Interviewer: The target is phosphoglycolate phosphatase from a Phycisphaerales bacterium.

Target sequence: MASRPVPDLVVFDLDGTLADTLRSIAEAMNAVLREEKLEEHPIDAYRRFAGDGAAWLVKRATGHRFNDQPEKIASLLQRFRERDEKTDVQFARPYVGVVEALDKIGAAGVGMAVLSNKEQAEATALAERLFGAGRFVEIVGHDGRWPLKPDPTGLLALVQRARTTPSRTVYVGDTDTDMRTGRAAGVYTVGCSWGFRDGEELVATGADVVIAHALELPVAVGLAR

Starting minibinder: GIRIRFIIMRLPDPALKAAFERFAEERLREFREEQPDVDVEMTFEDDGAVTLTVYTEEGEPNSKAVAAYRFFKSVFEEFAELLQ

Here is the predicted structure of the unmutated complex.
Amino acid sequence: MASRPVPDLVVFDLDGTLADTLRSIAEAMNAVLREEKLEEHPIDAYRRFAGDGAAWLVKRATGHRFNDQPEKIASLLQRFRERDEKTDVQFARPYVGVVEALDKIGAAGVGMAVLSNKEQAEATALAERLFGAGRFVEIVGHDGRWPLKPDPTGLLALVQRARTTPSRTVYVGDTDTDMRTGRAAGVYTVGCSWGFRDGEELVATGADVVIAHALELPVAVGLAR
Amino acid sequence: GIRIRFIIMRLPDPALKAAFERFAEERLREFREEQPDVDVEMTFEDDGAVTLTVYTEEGEPNSKAVAAYRFFKSVFEEFAELLQ
């Protein structure tokens, strides 16, 4: 098996990659839908709604009926965010094997960072709660500074701040949006099939490797087996 | 060339690994007969991981890798059901 050189930096998506947040997202959004007397969804439906930022989550969960009503979307979004902080505490957990994989990558001296379309304050709170303050050299969520994924600007800015290059960086995610982000940035991209999207979709959208278990992360990013 | 690698399954028990290897070899032969244009390699790792590597050329559509992924995911799921 040929392995890549050890990278300087591994950048991770959060929801669906490191953190199992599907129920957290679903409970928060379904509570908002219930208040609005709109159709709630099974938890698994949120696999298709999440990943492109909370504004798109709201649009999709409401059946796109409010896409041309920005004030309504903003209102629903604010209510979702208020609930999501609480449901993350209640329901969000690391995926099996993730903490162990991060420990191994960190022990090899590889820098680790988060890049998420999740709102910045919520991304920081979740990542620090589940994985500890100081584990990630940077946690980047959505706060309006850059376009959301799949635009590669946020990833490339993170690589630059880490004083490395795309060729010495690995991106890890669980959605087609992640695969497109890594490809657009010229960064080797690992698809995680345990998350929100099917591994077939990850292959179709440009993953360099697809893995089914977090225990494979150290090898997938370039560490010796 | 562009190489797409899958890390699909871990089989730590040596007897189970050997049984899977025989099962998988038959299915690999079948896949190659049906999809001769898809260049695929299956590697059985010492730690029990099973890696499928699909070799693609720069500019090729991902459809070949998708076809291989679909086929072998189904194969691995079929084997897992036989164990139950």

Designer: Every structure and effect here is computed by prediction rather than measured.

Interviewer: I'd welcome your opinion on whether Y69I pushes the binder's affinity up or down.

Designer: Far down, in the prediction. Y69, on the binder's second helix, rests against the target's G199, E200 and V203. With isoleucine, no reliable bound arrangement emerges. A broad ring probably covers the surface beside that glycine better than a short, branched side chain.

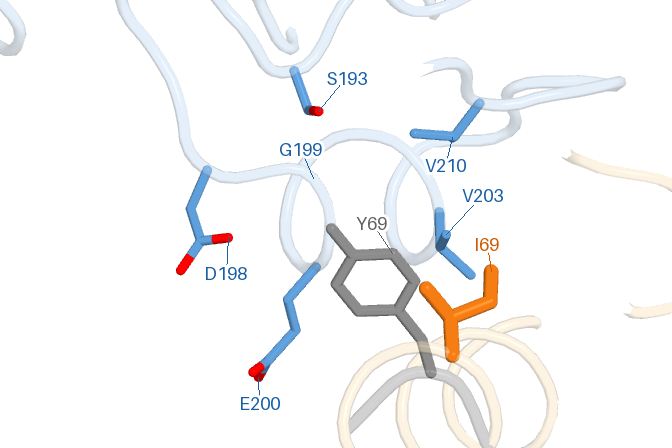
Y69I laid onto the earlier pose near target G199, E200 and V203, with the old side chain gray, the new one orange and target residues blue. Dashes in these pictures mark polar contacts in a single prediction; the discussion ignores those that don't recur across predictions.

Interviewer: Any binding benefit from Y69S?

Designer: None. It's a large predicted liability. The model again cannot place the binder with confidence. Serine keeps a hydroxyl and isoleucine offers hydrophobicity, yet neither replaces tyrosine, which suggests the ring's size and shape matter.

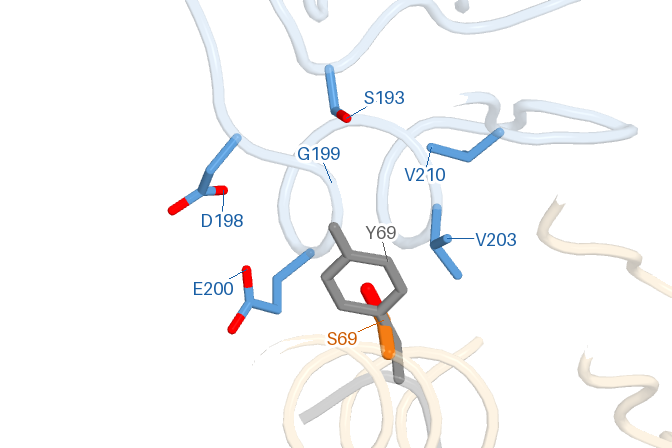
Y69S with target G199, E200 and V203.

Interviewer: Describe the binding consequence of R70A.

Designer: Decline, as modelled. The binder's R70, also on the second helix, lies against target E200 and forms a salt bridge with it. Alanine only grazes E200, and binder N62 also loses its hydrogen bond to the backbone of target A204. Losing the charge pair is the likely cost.

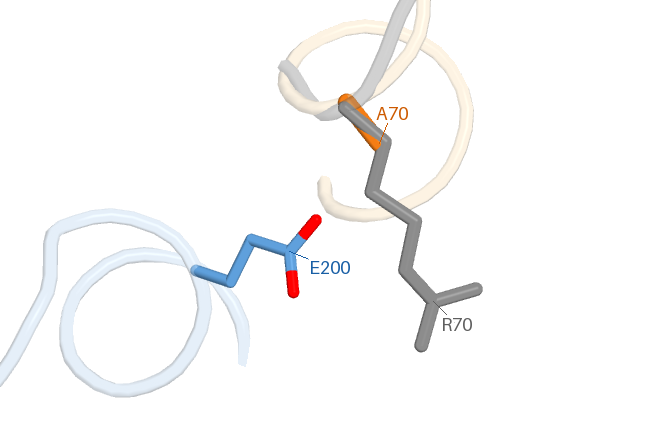
R70A with target E200.

Interviewer: Could N62Y cost the binder some of its grip?

Designer: Yes, the predicted grip loosens greatly. N62, earlier in that helix, nestles against target A204 and hydrogen-bonds to the backbone of V203 and A204. Tyrosine leaves no trustworthy pose. I suspect it is too bulky for a spot where a small amide reaches the backbone.

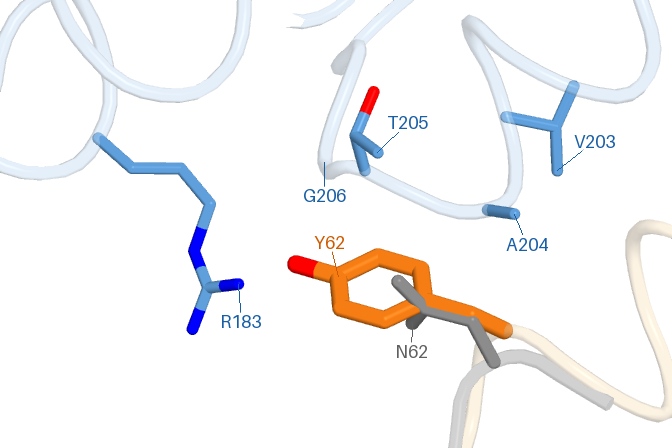
N62Y with target V203, A204, T205 and G206.

Interviewer: Does I4V sacrifice binding strength?

Designer: No, predicted strength improves. On the binder's first strand, I4 brushes target A207 and D208, while the smaller valine brushes only D208. Such faint contacts don't explain the gain. The I4V design becomes the current lead.

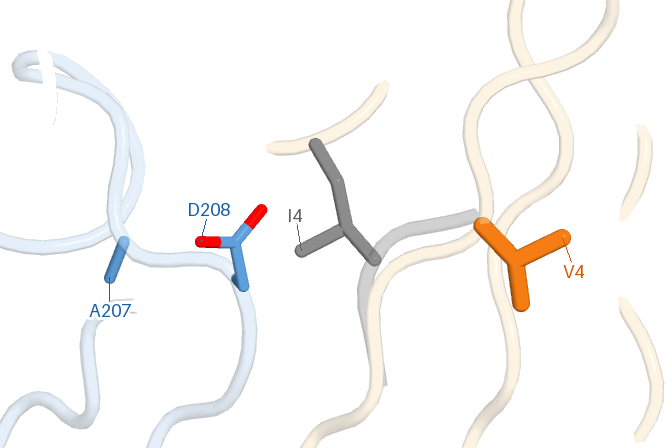
I4V with target A207 and D208.

Interviewer: In your opinion, does Q35H push affinity up or down?

Designer: Down, by the prediction. Neither residue at this binder loop position makes lasting contact with the target, but the first strand changes its pairing. Binder I8 loses its backbone hydrogen bonds to target V210 and A212 and its contact with I211. Binder R5 pairs with V210 instead, as in the starting design. That slip may be the cost, though how the loop causes it is unclear.

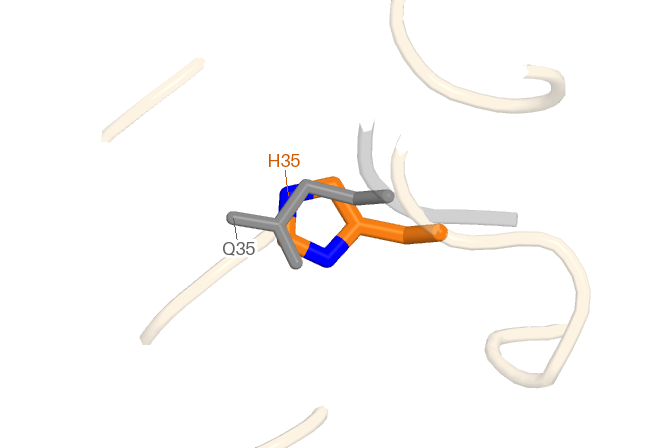
Q35H, with no target residue close enough to draw.

Interviewer: Any benefit from R70A now that the lead carries I4V?

Designer: None, it's a predicted liability here too. Alanine again gives up the salt bridge and hardly reaches target E200. The same result in both backgrounds supports a role for that charge pair.

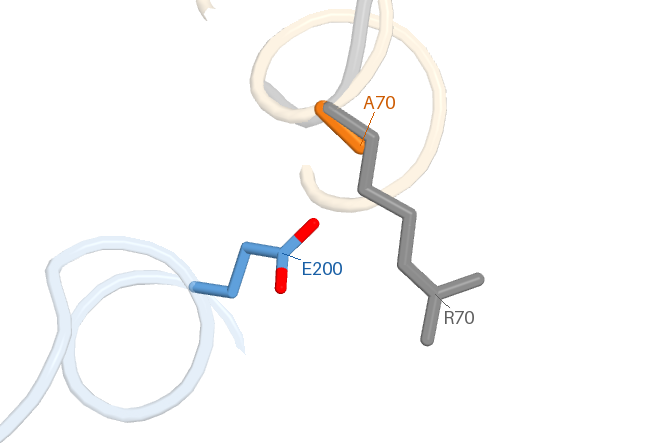
R70A in the I4V background, with target E200.

Interviewer: A verdict on the binding consequence of M9Q?

Designer: Improvement, and a large one in the model. Methionine and glutamine at this first-strand position both just skim target A212. Next door, binder R10 gains contact with target H213, while binder D47 stops resting against target R225 but keeps their salt bridge. The polar side chain may help the strand settle, though these small changes hardly account for so much. The current lead is now I4V+M9Q.

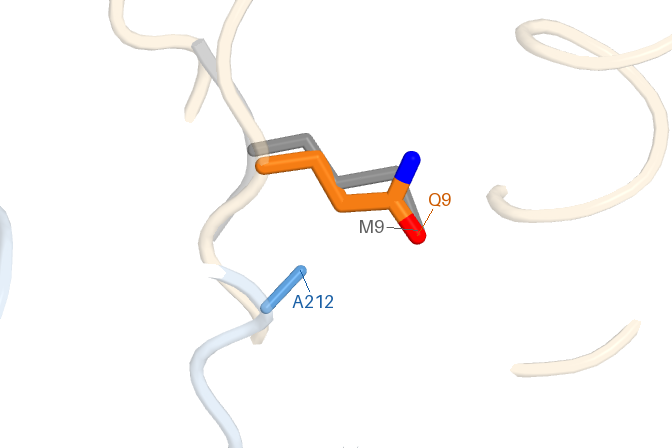
M9Q with target A212.

Interviewer: Could D47E weaken the grip?

Designer: No, the predicted grip stays about as before. D47, in a binder loop, forms a salt bridge with target R225, whereas the longer glutamate finds no stable partner. Binder R10 also loses target H213, and binder R5 gains contact with target D208. The bridge seems dispensable, perhaps because binder E45 also pairs with R225 in the lead. We keep D47.

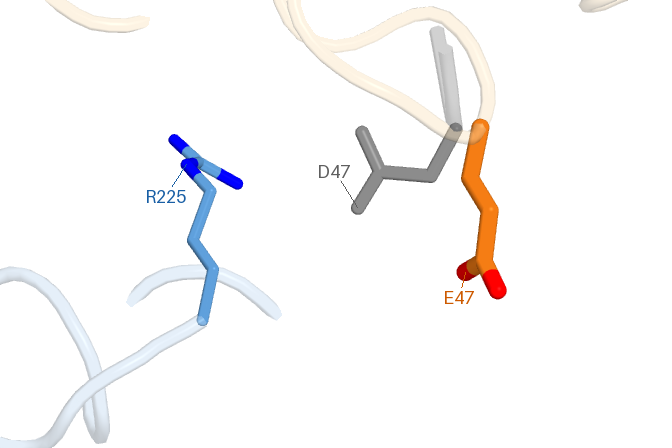
D47E with target R225.

Interviewer: Does F6R sacrifice binding strength?

Designer: No, predicted strength is roughly preserved. F6, on the binder's first strand, touches target M1 and V209 and makes backbone hydrogen bonds with D208 and V210. Arginine keeps all of that except M1. Strand pairing uses the main chain, and arginine's long stem can lie against valine, so the ring appears optional. The lead is unchanged.

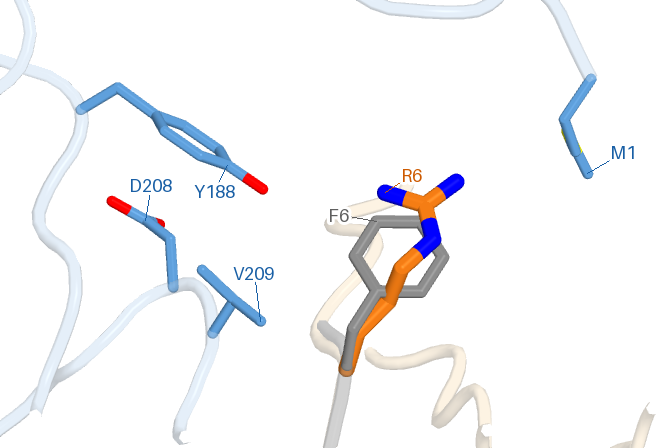
F6R with target M1, Y188, D208 and V209.

Interviewer: Would you expect I8V to move affinity up or down?

Designer: Neither direction, the prediction suggests. Binder I8 sits against target V209, I211 and E216, with backbone bonds to V210 and A212. Valine loses V209 and the A212 bond, keeps the rest and picks up target M1, while binder R10 loses target H213. Both residues are branched, hydrophobic and suited to strands, which may explain the tolerance. I8 stays.

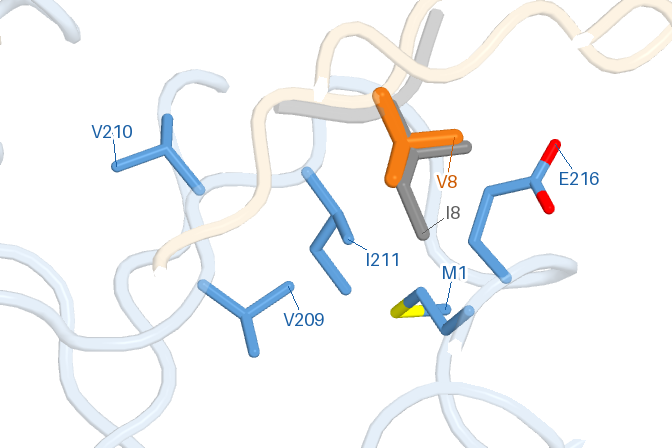
I8V with target M1, V209, V210, I211 and E216.

Interviewer: Does binding benefit from R5D?

Designer: No, it's a predicted liability. Binder R5 hydrogen-bonds to the backbone of target V203 and A207, and aspartate's short, negative side chain cannot donate such bonds. The pose shifts: D5 pairs with target D208 and V210 through its backbone, and binder I7 pairs with V210. Binder R3 loses its salt bridge to target D208 and its bond to G206. I infer that R5 helps hold the lead's strand alignment.

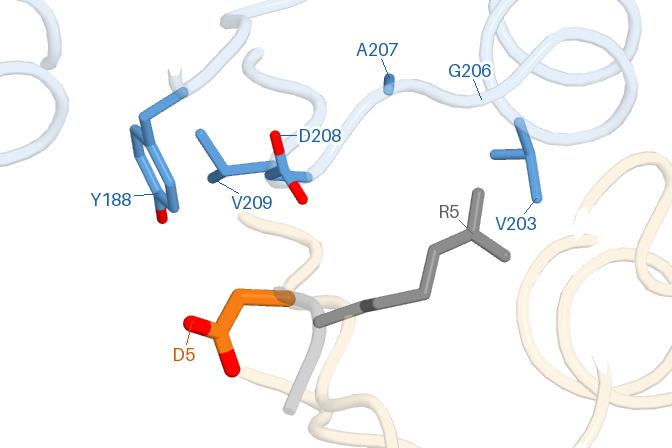
R5D with target V203, A207, D208 and V209.

Interviewer: What is the binding consequence of K17M?

Designer: None, as far as the model can tell. Position 17 is on the binder's first helix, and neither lysine nor methionine consistently reaches the target. Removing the charge there seems to matter little, and the lead keeps K17.

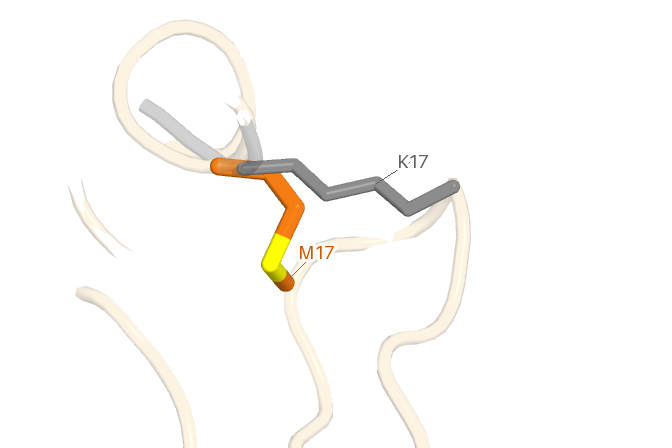
K17M, with no target residue near enough to show.

Interviewer: Could R10S cost some grip?

Designer: Yes, the modelled grip loosens sharply. On the binder's first strand, R10 leans on target H213 and forms a salt bridge with E216, despite the like-charged R225 nearby. Serine holds no contact and the binder moves. Farther along the strand, binder R3 loses target G206 and D208, and binder R5 loses its bond to V203. The long, positive side chain probably anchors the strand.

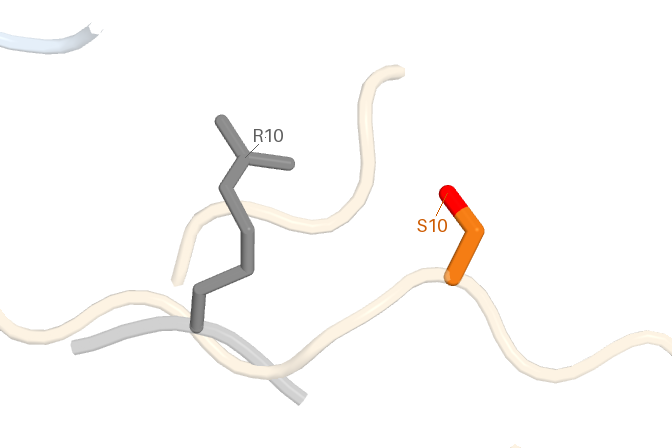
R10S, with the old binder laid onto the new pose and no target residue close enough to draw.

Interviewer: Is binding strength sacrificed with I7P?

Designer: Yes, a great deal of predicted strength. Binder I7 only lightly touches target V203 and V210, but it lies within the pairing strand. Proline lacks an amide hydrogen and restricts the backbone, so it probably distorts that strand. The pose shifts, with P7 against target A212, and binder R3 trades its G206 bond and D208 salt bridge for backbone pairing with D208 and V210.

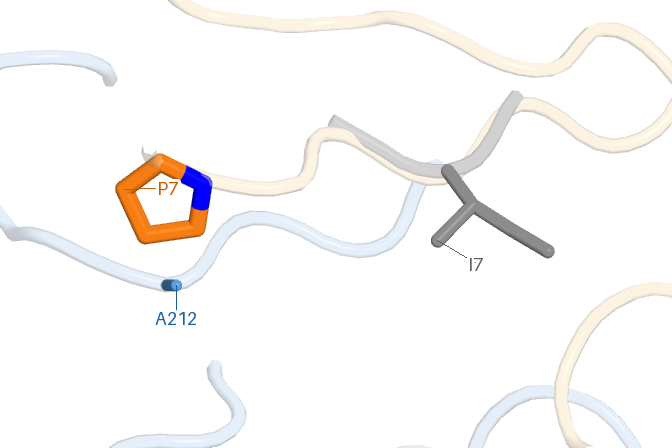
I7P, with the old binder laid onto the new pose and target A212 drawn.

Interviewer: Which design comes out best overall?

Designer: I4V+M9Q, with a confidently modelled interface and far better predicted binding than the start.

Final sequence: GIRVRFIIQRLPDPALKAAFERFAEERLREFREEQPDVDVEMTFEDDGAVTLTVYTEEGEPNSKAVAAYRFFKSVFEEFAELLQ

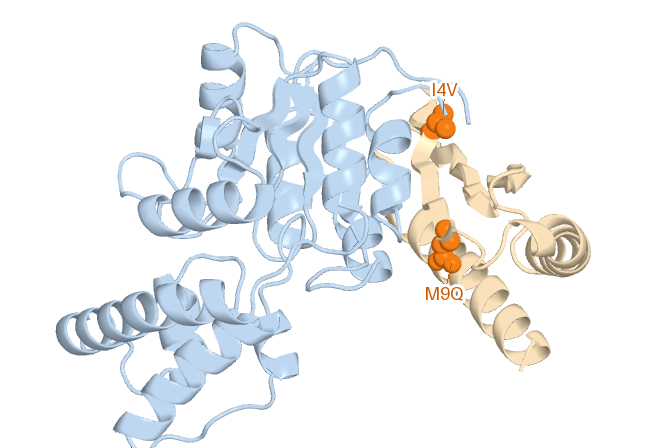
The whole final complex, with the target pale blue, the binder pale orange and the side chains changed by I4V+M9Q as orange spheres.

Interviewer: What does this target want from a binder?

Designer: The predictions favor a strand that pairs with target D208, V210 and A212 through the backbone of binder positions 6 and 8. Position 6 accepts phenylalanine or arginine, and position 8 isoleucine or valine. Arginines flank this stretch: R3 at target D208, R5 at the backbone of V203 and A207, and R10 at E216. Valine at 4 and glutamine at 9 are favored despite little direct contact.

On the binder's second helix, they favor a small amide at 62 against target A204, tyrosine at 69 over G199, E200 and V203, and a positive side chain at 70 for E200. Binder V66 also covers this patch, though no step varies it.

They argue against shrinking Y69, putting a bulky ring at 62, removing the arginines at 5, 10 or 70, or placing proline in the pairing strand. Even a substitution away from the interface, such as Q35H, can upset the modelled alignment.